User: The target is a MarR family DNA-binding transcriptional regulator from Pseudomonadota.

Target sequence: MVMSMRRGDEYGMPQATEAGAELTGLILALFRTSNRTLAWGDRLVAPLGLTSARWQVLGAIALAEHPQPVAWLARDLGANRQNVQRIVNDLLAEGLVTLEPNPHHRRARLVVLTDKGRAAYETALARYTPRVNALAEALSLPQIETARQVLATLRELIEAEDDTGEGTGDGTGNSTGDGGNREGGG

Starting binder: SEKEARAAIKRRFKVLSGRYAKQQAAGAKARAAGNVNEEAEEDFEELDENFAAYRKAMAEGKSPSDVLYILGSIQLLLDELKEIYGQ

Advisor: All structures here, and every verdict on whether binding rises, falls or holds, are computed rather than measured.

User: What does L77->Q do in the binder's third helix?

Advisor: Predicted affinity stays about the same. Leucine rests against the target's H105, and glutamine does too, though the binder shifts. This contact apparently tolerates a polar side chain of similar reach. The starting binder remains the parent, the design on which further replacements are made.

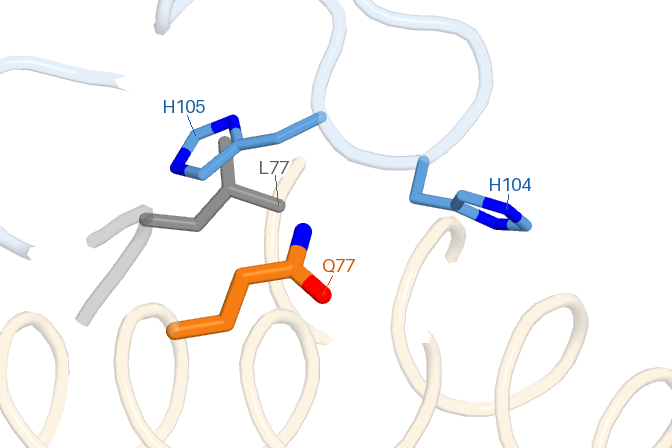
Binder L77->Q near target H104 and H105, with the old side chain gray, the new one orange and target residues blue. The close-ups each come from a single predicted structure, whose polar contacts are dashed; the text goes by what most predictions agree on, which may be fewer bonds.

User: What about L76->E with E80->P, on the same helix?

Advisor: The pair is predicted to weaken binding and is dropped. In the parent, L76 lies against the target's P69, A71 and W72, while E80 hydrogen-bonds to target H105 and forms a salt bridge with R107. The new design cannot be placed reliably, so its contacts are unknown. Proline may disturb the helix, but either replacement could be responsible.

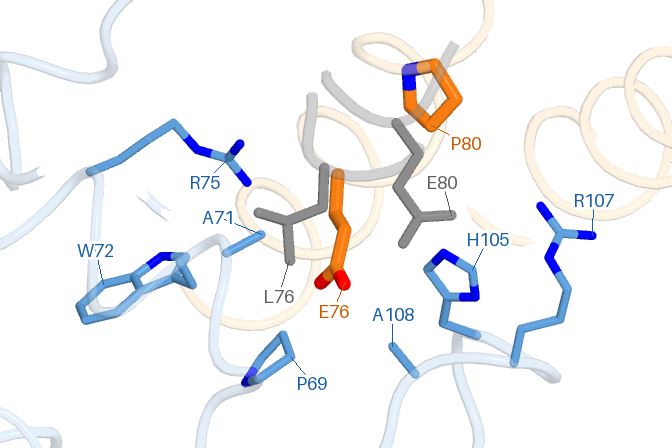
Binder L76->E and E80->P, with target P69, A71, W72, H105 and R107.

User: And L76->E alone?

Advisor: This design is also less likely to bind than the parent, by the model. Again no dependable bound arrangement emerges, so glutamate is harmful even without the proline. A charged group probably suits the nonpolar surfaces of target P69, A71 and W72 poorly. L76 stays.

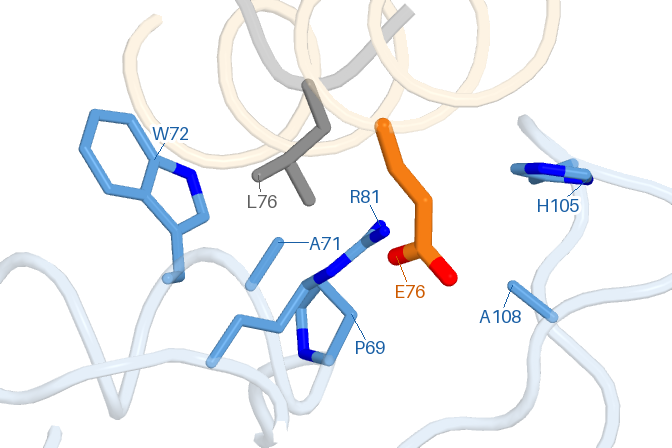
Binder L76->E, with target P69, A71 and W72.

User: How does E49->K in the second helix fare with L68->N in the third?

Advisor: Predicted affinity is much higher, and this design becomes the parent. The contacts do not readily explain it. E49 forms a salt bridge with target R106, whereas K49 puts a positive charge beside that arginine, and binder position 68 has no steady target contact before or after. Elsewhere, binder Y69 gains a hydrogen bond to the backbone of target P67, while binder E46 loses its bond to the backbone of target R106 and binder Q75 eases away from target R75. Neither replacement can be credited alone.

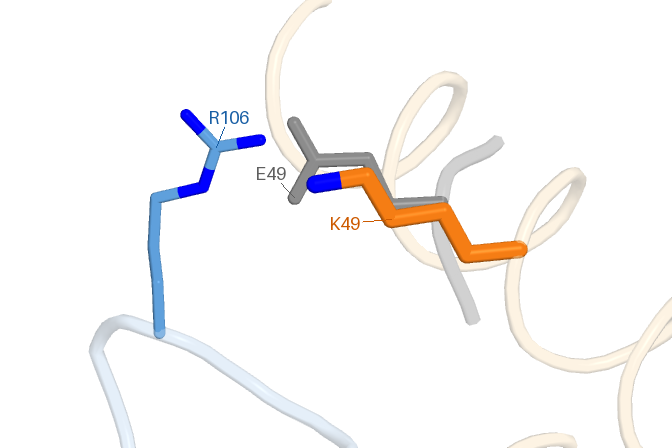
Binder E49->K beside target R106.

User: What happens with Y69->L and D79->Y in the third helix?

Advisor: They are predicted to weaken binding greatly, so the parent stands. Its Y69 fits against target H66, Q68 and H104 and bonds to the P67 backbone, and its D79 pairs with target R75. The new contacts are uncertain, but leucine has no side-chain hydrogen-bonding group and tyrosine lacks aspartate's charge. Either loss could matter.

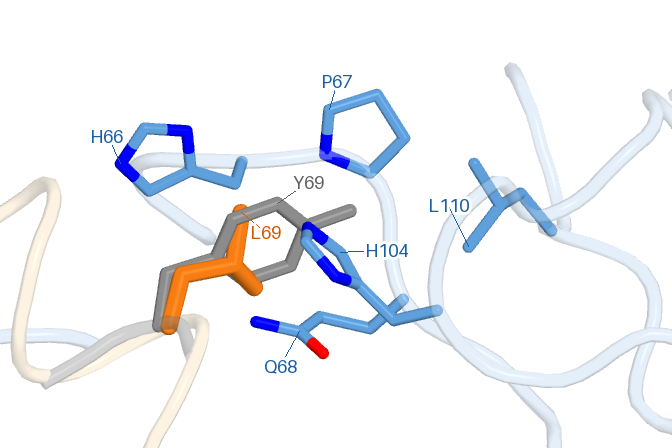
Binder Y69->L overlaid on the parent's pose, with target H66, P67, Q68 and H104.

User: What does the model make of L77->V?

Advisor: It rates the design far less likely to bind, and leucine is retained. L77 leans on target H105, but with valine the model finds no convincing placement. Valine is shorter and branches next to the backbone, which helices tend to disfavor. Since glutamine is tolerated in the starting binder, reach or helix compatibility may count for more than hydrophobicity.

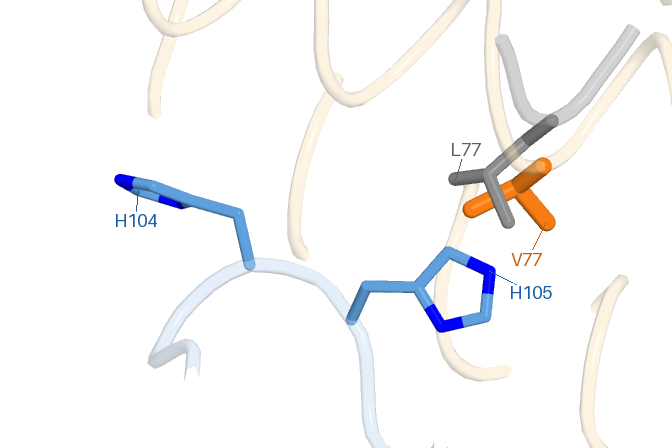
Binder L77->V near target H104 and H105.

User: What about E46->D in the second helix?

Advisor: This replacement is predicted to strengthen binding greatly, and it joins K49 and N68 in the new parent. Like glutamate, aspartate lies against target R106 and forms a salt bridge with it, but it also restores the hydrogen bond to that residue's backbone. The binder shifts, bringing its E42 against R106 too. An acid shorter by one carbon plausibly lets the helix fit this target loop more closely.

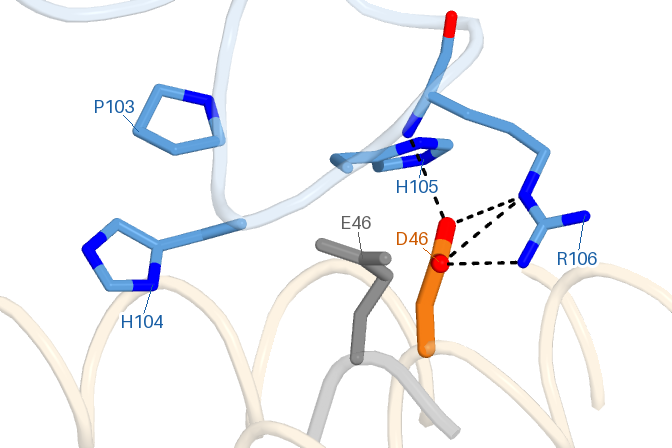
Binder E46->D, with target P103, H104, H105 and R106.

User: How does L76->M compare?

Advisor: Predicted affinity is essentially unchanged, so the parent keeps leucine. Methionine still touches target P69 and W72, trading A71 for H105 and A108. As the binder moves, its Y69 exchanges contact with target Q68 for W72. Taken with the glutamate result, this suggests that the patch prefers a nonpolar side chain but allows some freedom of shape.

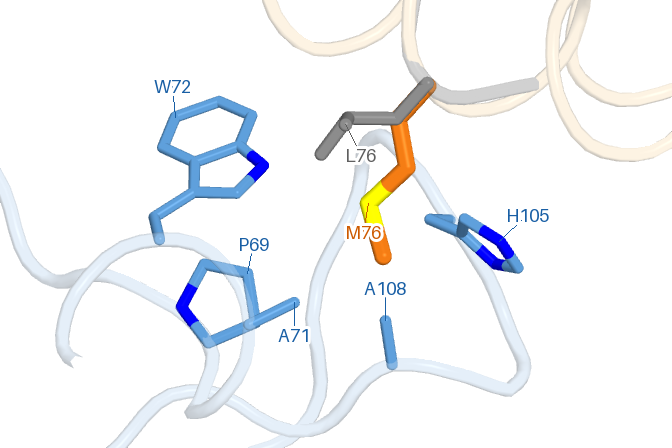
Binder L76->M, with the parent overlaid on the new pose, near target P69, A71, W72, H105 and A108.

User: And A7->E in the first helix with D43->Y in the second?

Advisor: Binding is predicted to weaken, and neither is kept. Binder position 7 has no lasting target contact in either form. Y43 lies against target H105 and R107 but gives up aspartate's salt bridge to R107. Binder E39 swaps its backbone hydrogen bond to that arginine for a salt bridge, and binder E80 loses hold of target H105. The ring may displace E80, though an effect of A7->E cannot be excluded.

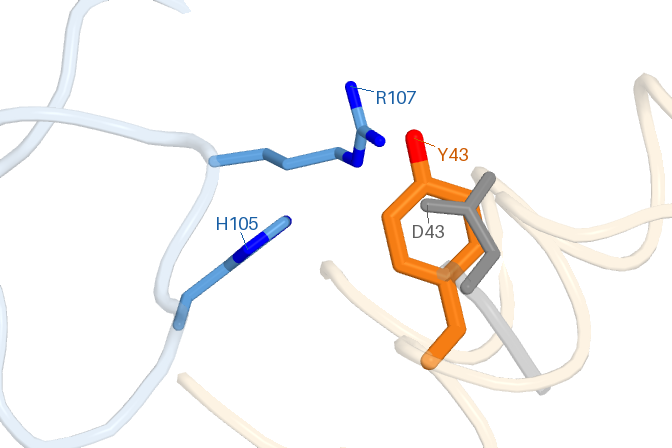
Binder D43->Y beside target H105 and R107.

User: What if D43->K comes with G72->D in the third helix?

Advisor: By the model, this design is about as likely to bind as the parent, which stays. K43 loses the salt bridge to target R107 and only grazes H105. Where glycine has no steady contact, D72 hydrogen-bonds to target Q68 and W72 and rests against the tryptophan. In the shifted complex, binder E39 and Y69 leave target R107 and H104 respectively, while binder L76 reaches target H105. Gains and losses may cancel, but neither replacement is tested alone.

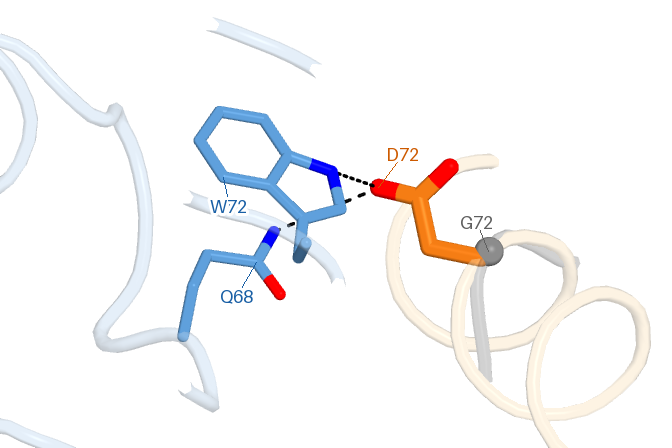
Binder G72->D, with the parent overlaid on the new pose, near target Q68 and W72.

User: What comes of D43->T with L77->F?

Advisor: Predicted affinity is far lower, and both are discarded. The parent's D43 pairs with target R107 and its L77 touches target H105, whereas this design has no trustworthy bound structure. Threonine removes a charge and phenylalanine may crowd the histidine, but their effects cannot be separated.

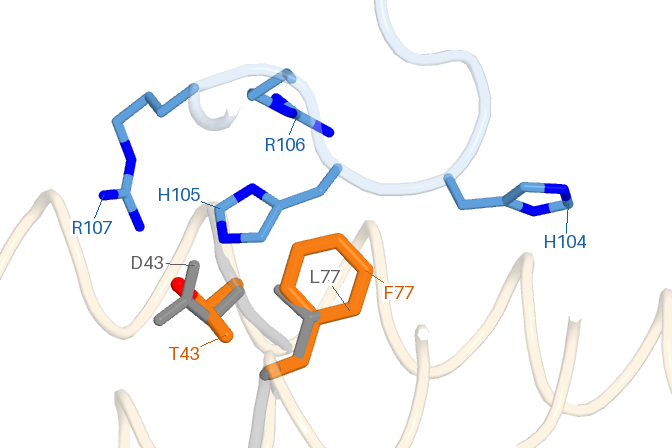
Binder L77->F and D43->T overlaid on the parent's pose, with target H104, H105, R106 and R107.

User: How about E42->A in the second helix and S65->H in the third?

Advisor: The model makes this design less likely to bind, so it is set aside. A42 still touches target R106 but cannot form glutamate's salt bridge to R107. Binder S65 hydrogen-bonds to target E65 and H66, while histidine engages only E65. The binder shifts, and its E39 picks up a salt bridge to target R107 in place of a backbone hydrogen bond, which apparently does not make up for the losses.

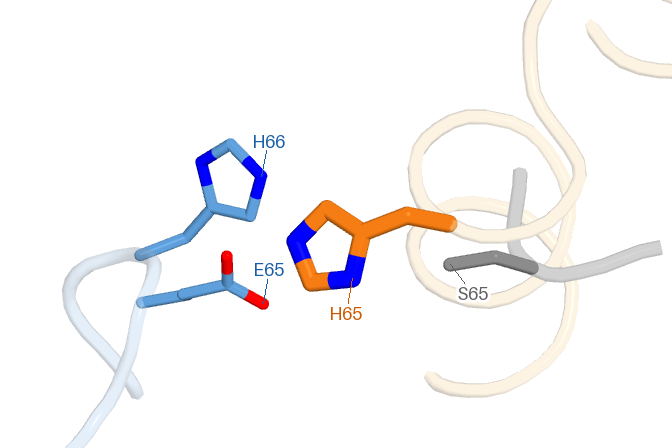
Binder S65->H beside target E65 and H66.

User: What does E39->N do in the second helix?

Advisor: It leaves predicted binding much as it is, and the parent is unchanged. Despite a shift in position, asparagine keeps both the contact with target R107 and the hydrogen bond to it. That bond comes from the binder's backbone, which may explain why the side chain's charge is dispensable.

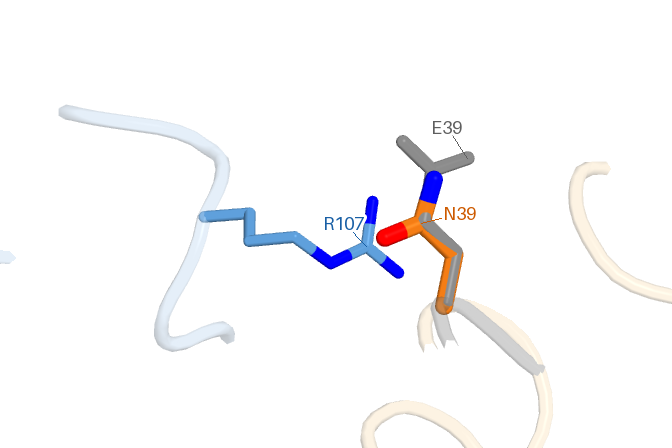
Binder E39->N, with the parent overlaid on the new pose, beside target R107.

User: And N50->Q in the second helix together with L77->N?

Advisor: These are predicted to weaken binding sharply and are not carried forward. The parent's N50 hydrogen-bonds to both the backbone and side chain of target H104, next to the H105 that binder L77 touches. The new design's placement is too uncertain to read. Glutamine could be too long for those bonds, or asparagine too short to stand in for leucine.

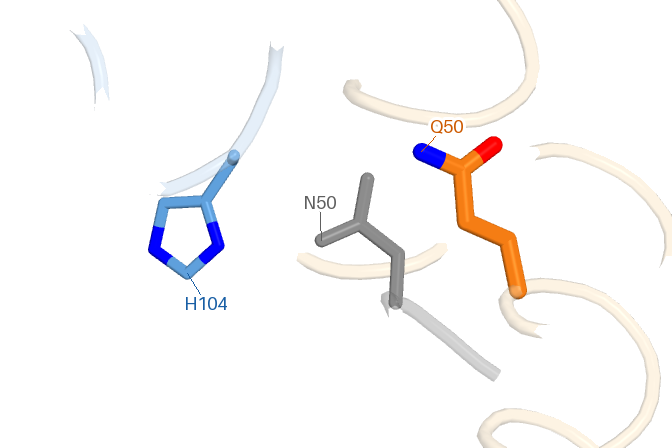
Binder N50->Q beside target H104.

User: What is the effect of D46->Y?

Advisor: Predicted affinity is lower, so aspartate stays. Tyrosine spreads over target H104, H105 and R106 but forfeits the salt bridge and backbone hydrogen bond to R106. The binder moves, its E42 pairing with that arginine and its K49 drawing away, while its L76 trades target P69 for H105. Broader contact seems a poor substitute for a short, well-placed acid.

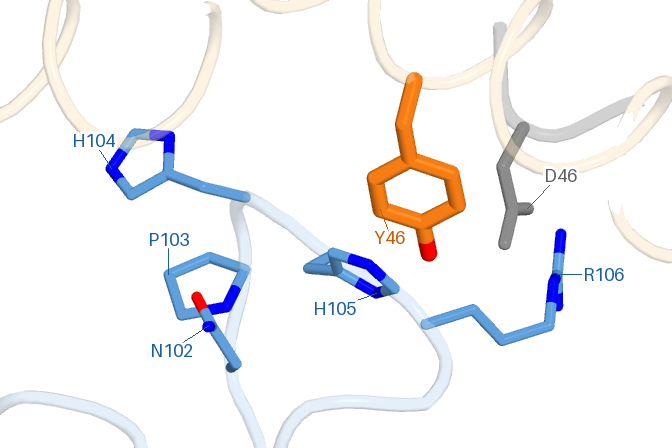
Binder D46->Y along the target loop from N102 to R106.

User: What about Q75->I with L77->S, both in the third helix?

Advisor: This design is much less likely to bind, by the model, and the parent is retained. Binder position 75 only brushes target R75 with either side chain. In the shifted complex, serine hardly reaches target H105, where leucine sits snugly. That fits a need for reach at position 77, though isoleucine may contribute too.

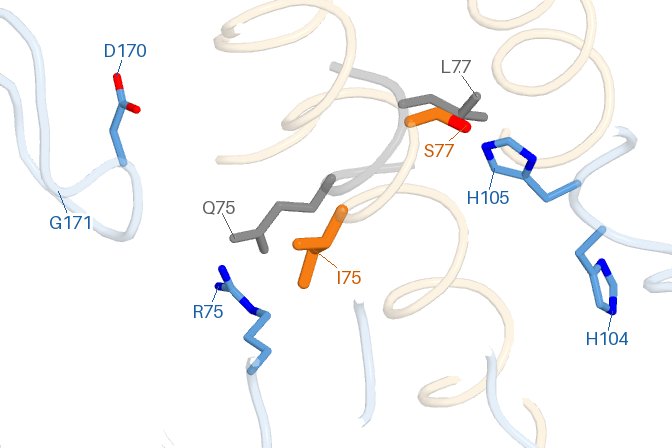
Binder L77->S and Q75->I, with target R75, H104 and H105.

User: How does E80->N fare?

Advisor: It is predicted to weaken binding severely, so glutamate stays. Asparagine keeps a hydrogen bond to target H105, but the binder shifts, and both the close fit against that histidine and the salt bridge to target R107 disappear. Glutamate's length and charge probably supply what one hydrogen bond cannot.

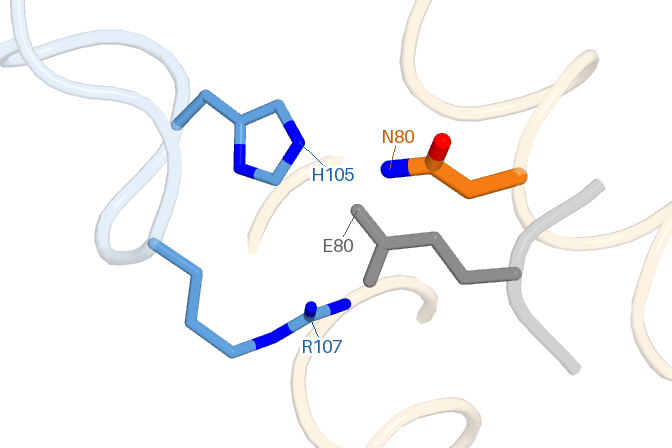
Binder E80->N beside target H105 and R107.

User: Which design comes out best overall?

Advisor: The one carrying E49->K, L68->N and E46->D, whose predicted affinity is far higher than the starting binder's and whose interface is modelled with confidence.

Its sequence: SEKEARAAIKRRFKVLSGRYAKQQAAGAKARAAGNVNEEAEEDFEDLDKNFAAYRKAMAEGKSPSDVNYILGSIQLLLDELKEIYGQ

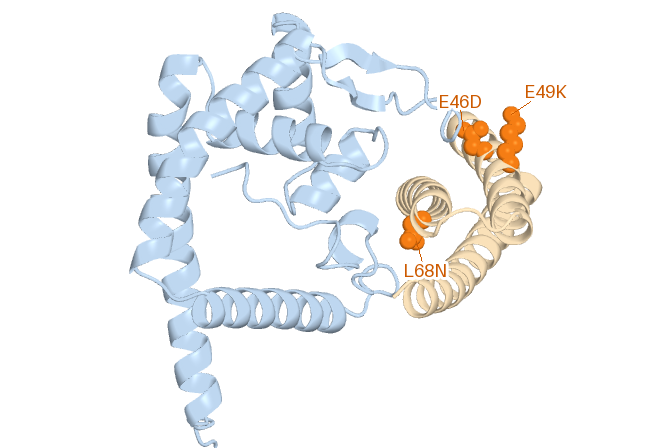
The whole complex, with the target pale blue, the binder pale orange and the side chains from E46->D, E49->K and L68->N as orange spheres.

User: What does this target want from a binder?

Advisor: The predictions favor two helices gripping the target loop from H104 to R107, with acids facing its arginines. The clearest preferences are a short aspartate at binder position 46, against target R106, and a longer glutamate at 80, spanning target H105 and R107. Binder E42, D43 and E45 add salt bridges, and position 39 accepts neutral asparagine. More negative charge is not always favored, since K49 with N68 greatly raises predicted affinity for unclear reasons.

They also favor leucine or methionine at binder position 76, against target P69 and W72, and a side chain with leucine's reach at 77. Binder N50, S65 and Y69 supply hydrogen bonds that look worth keeping, though each is replaced only alongside another change. By the model, the things to avoid are an acid at 76, valine at 77, tyrosine at 46 and a short neutral amide at 80, while paired replacements also cast doubt on other small or aromatic residues at 77.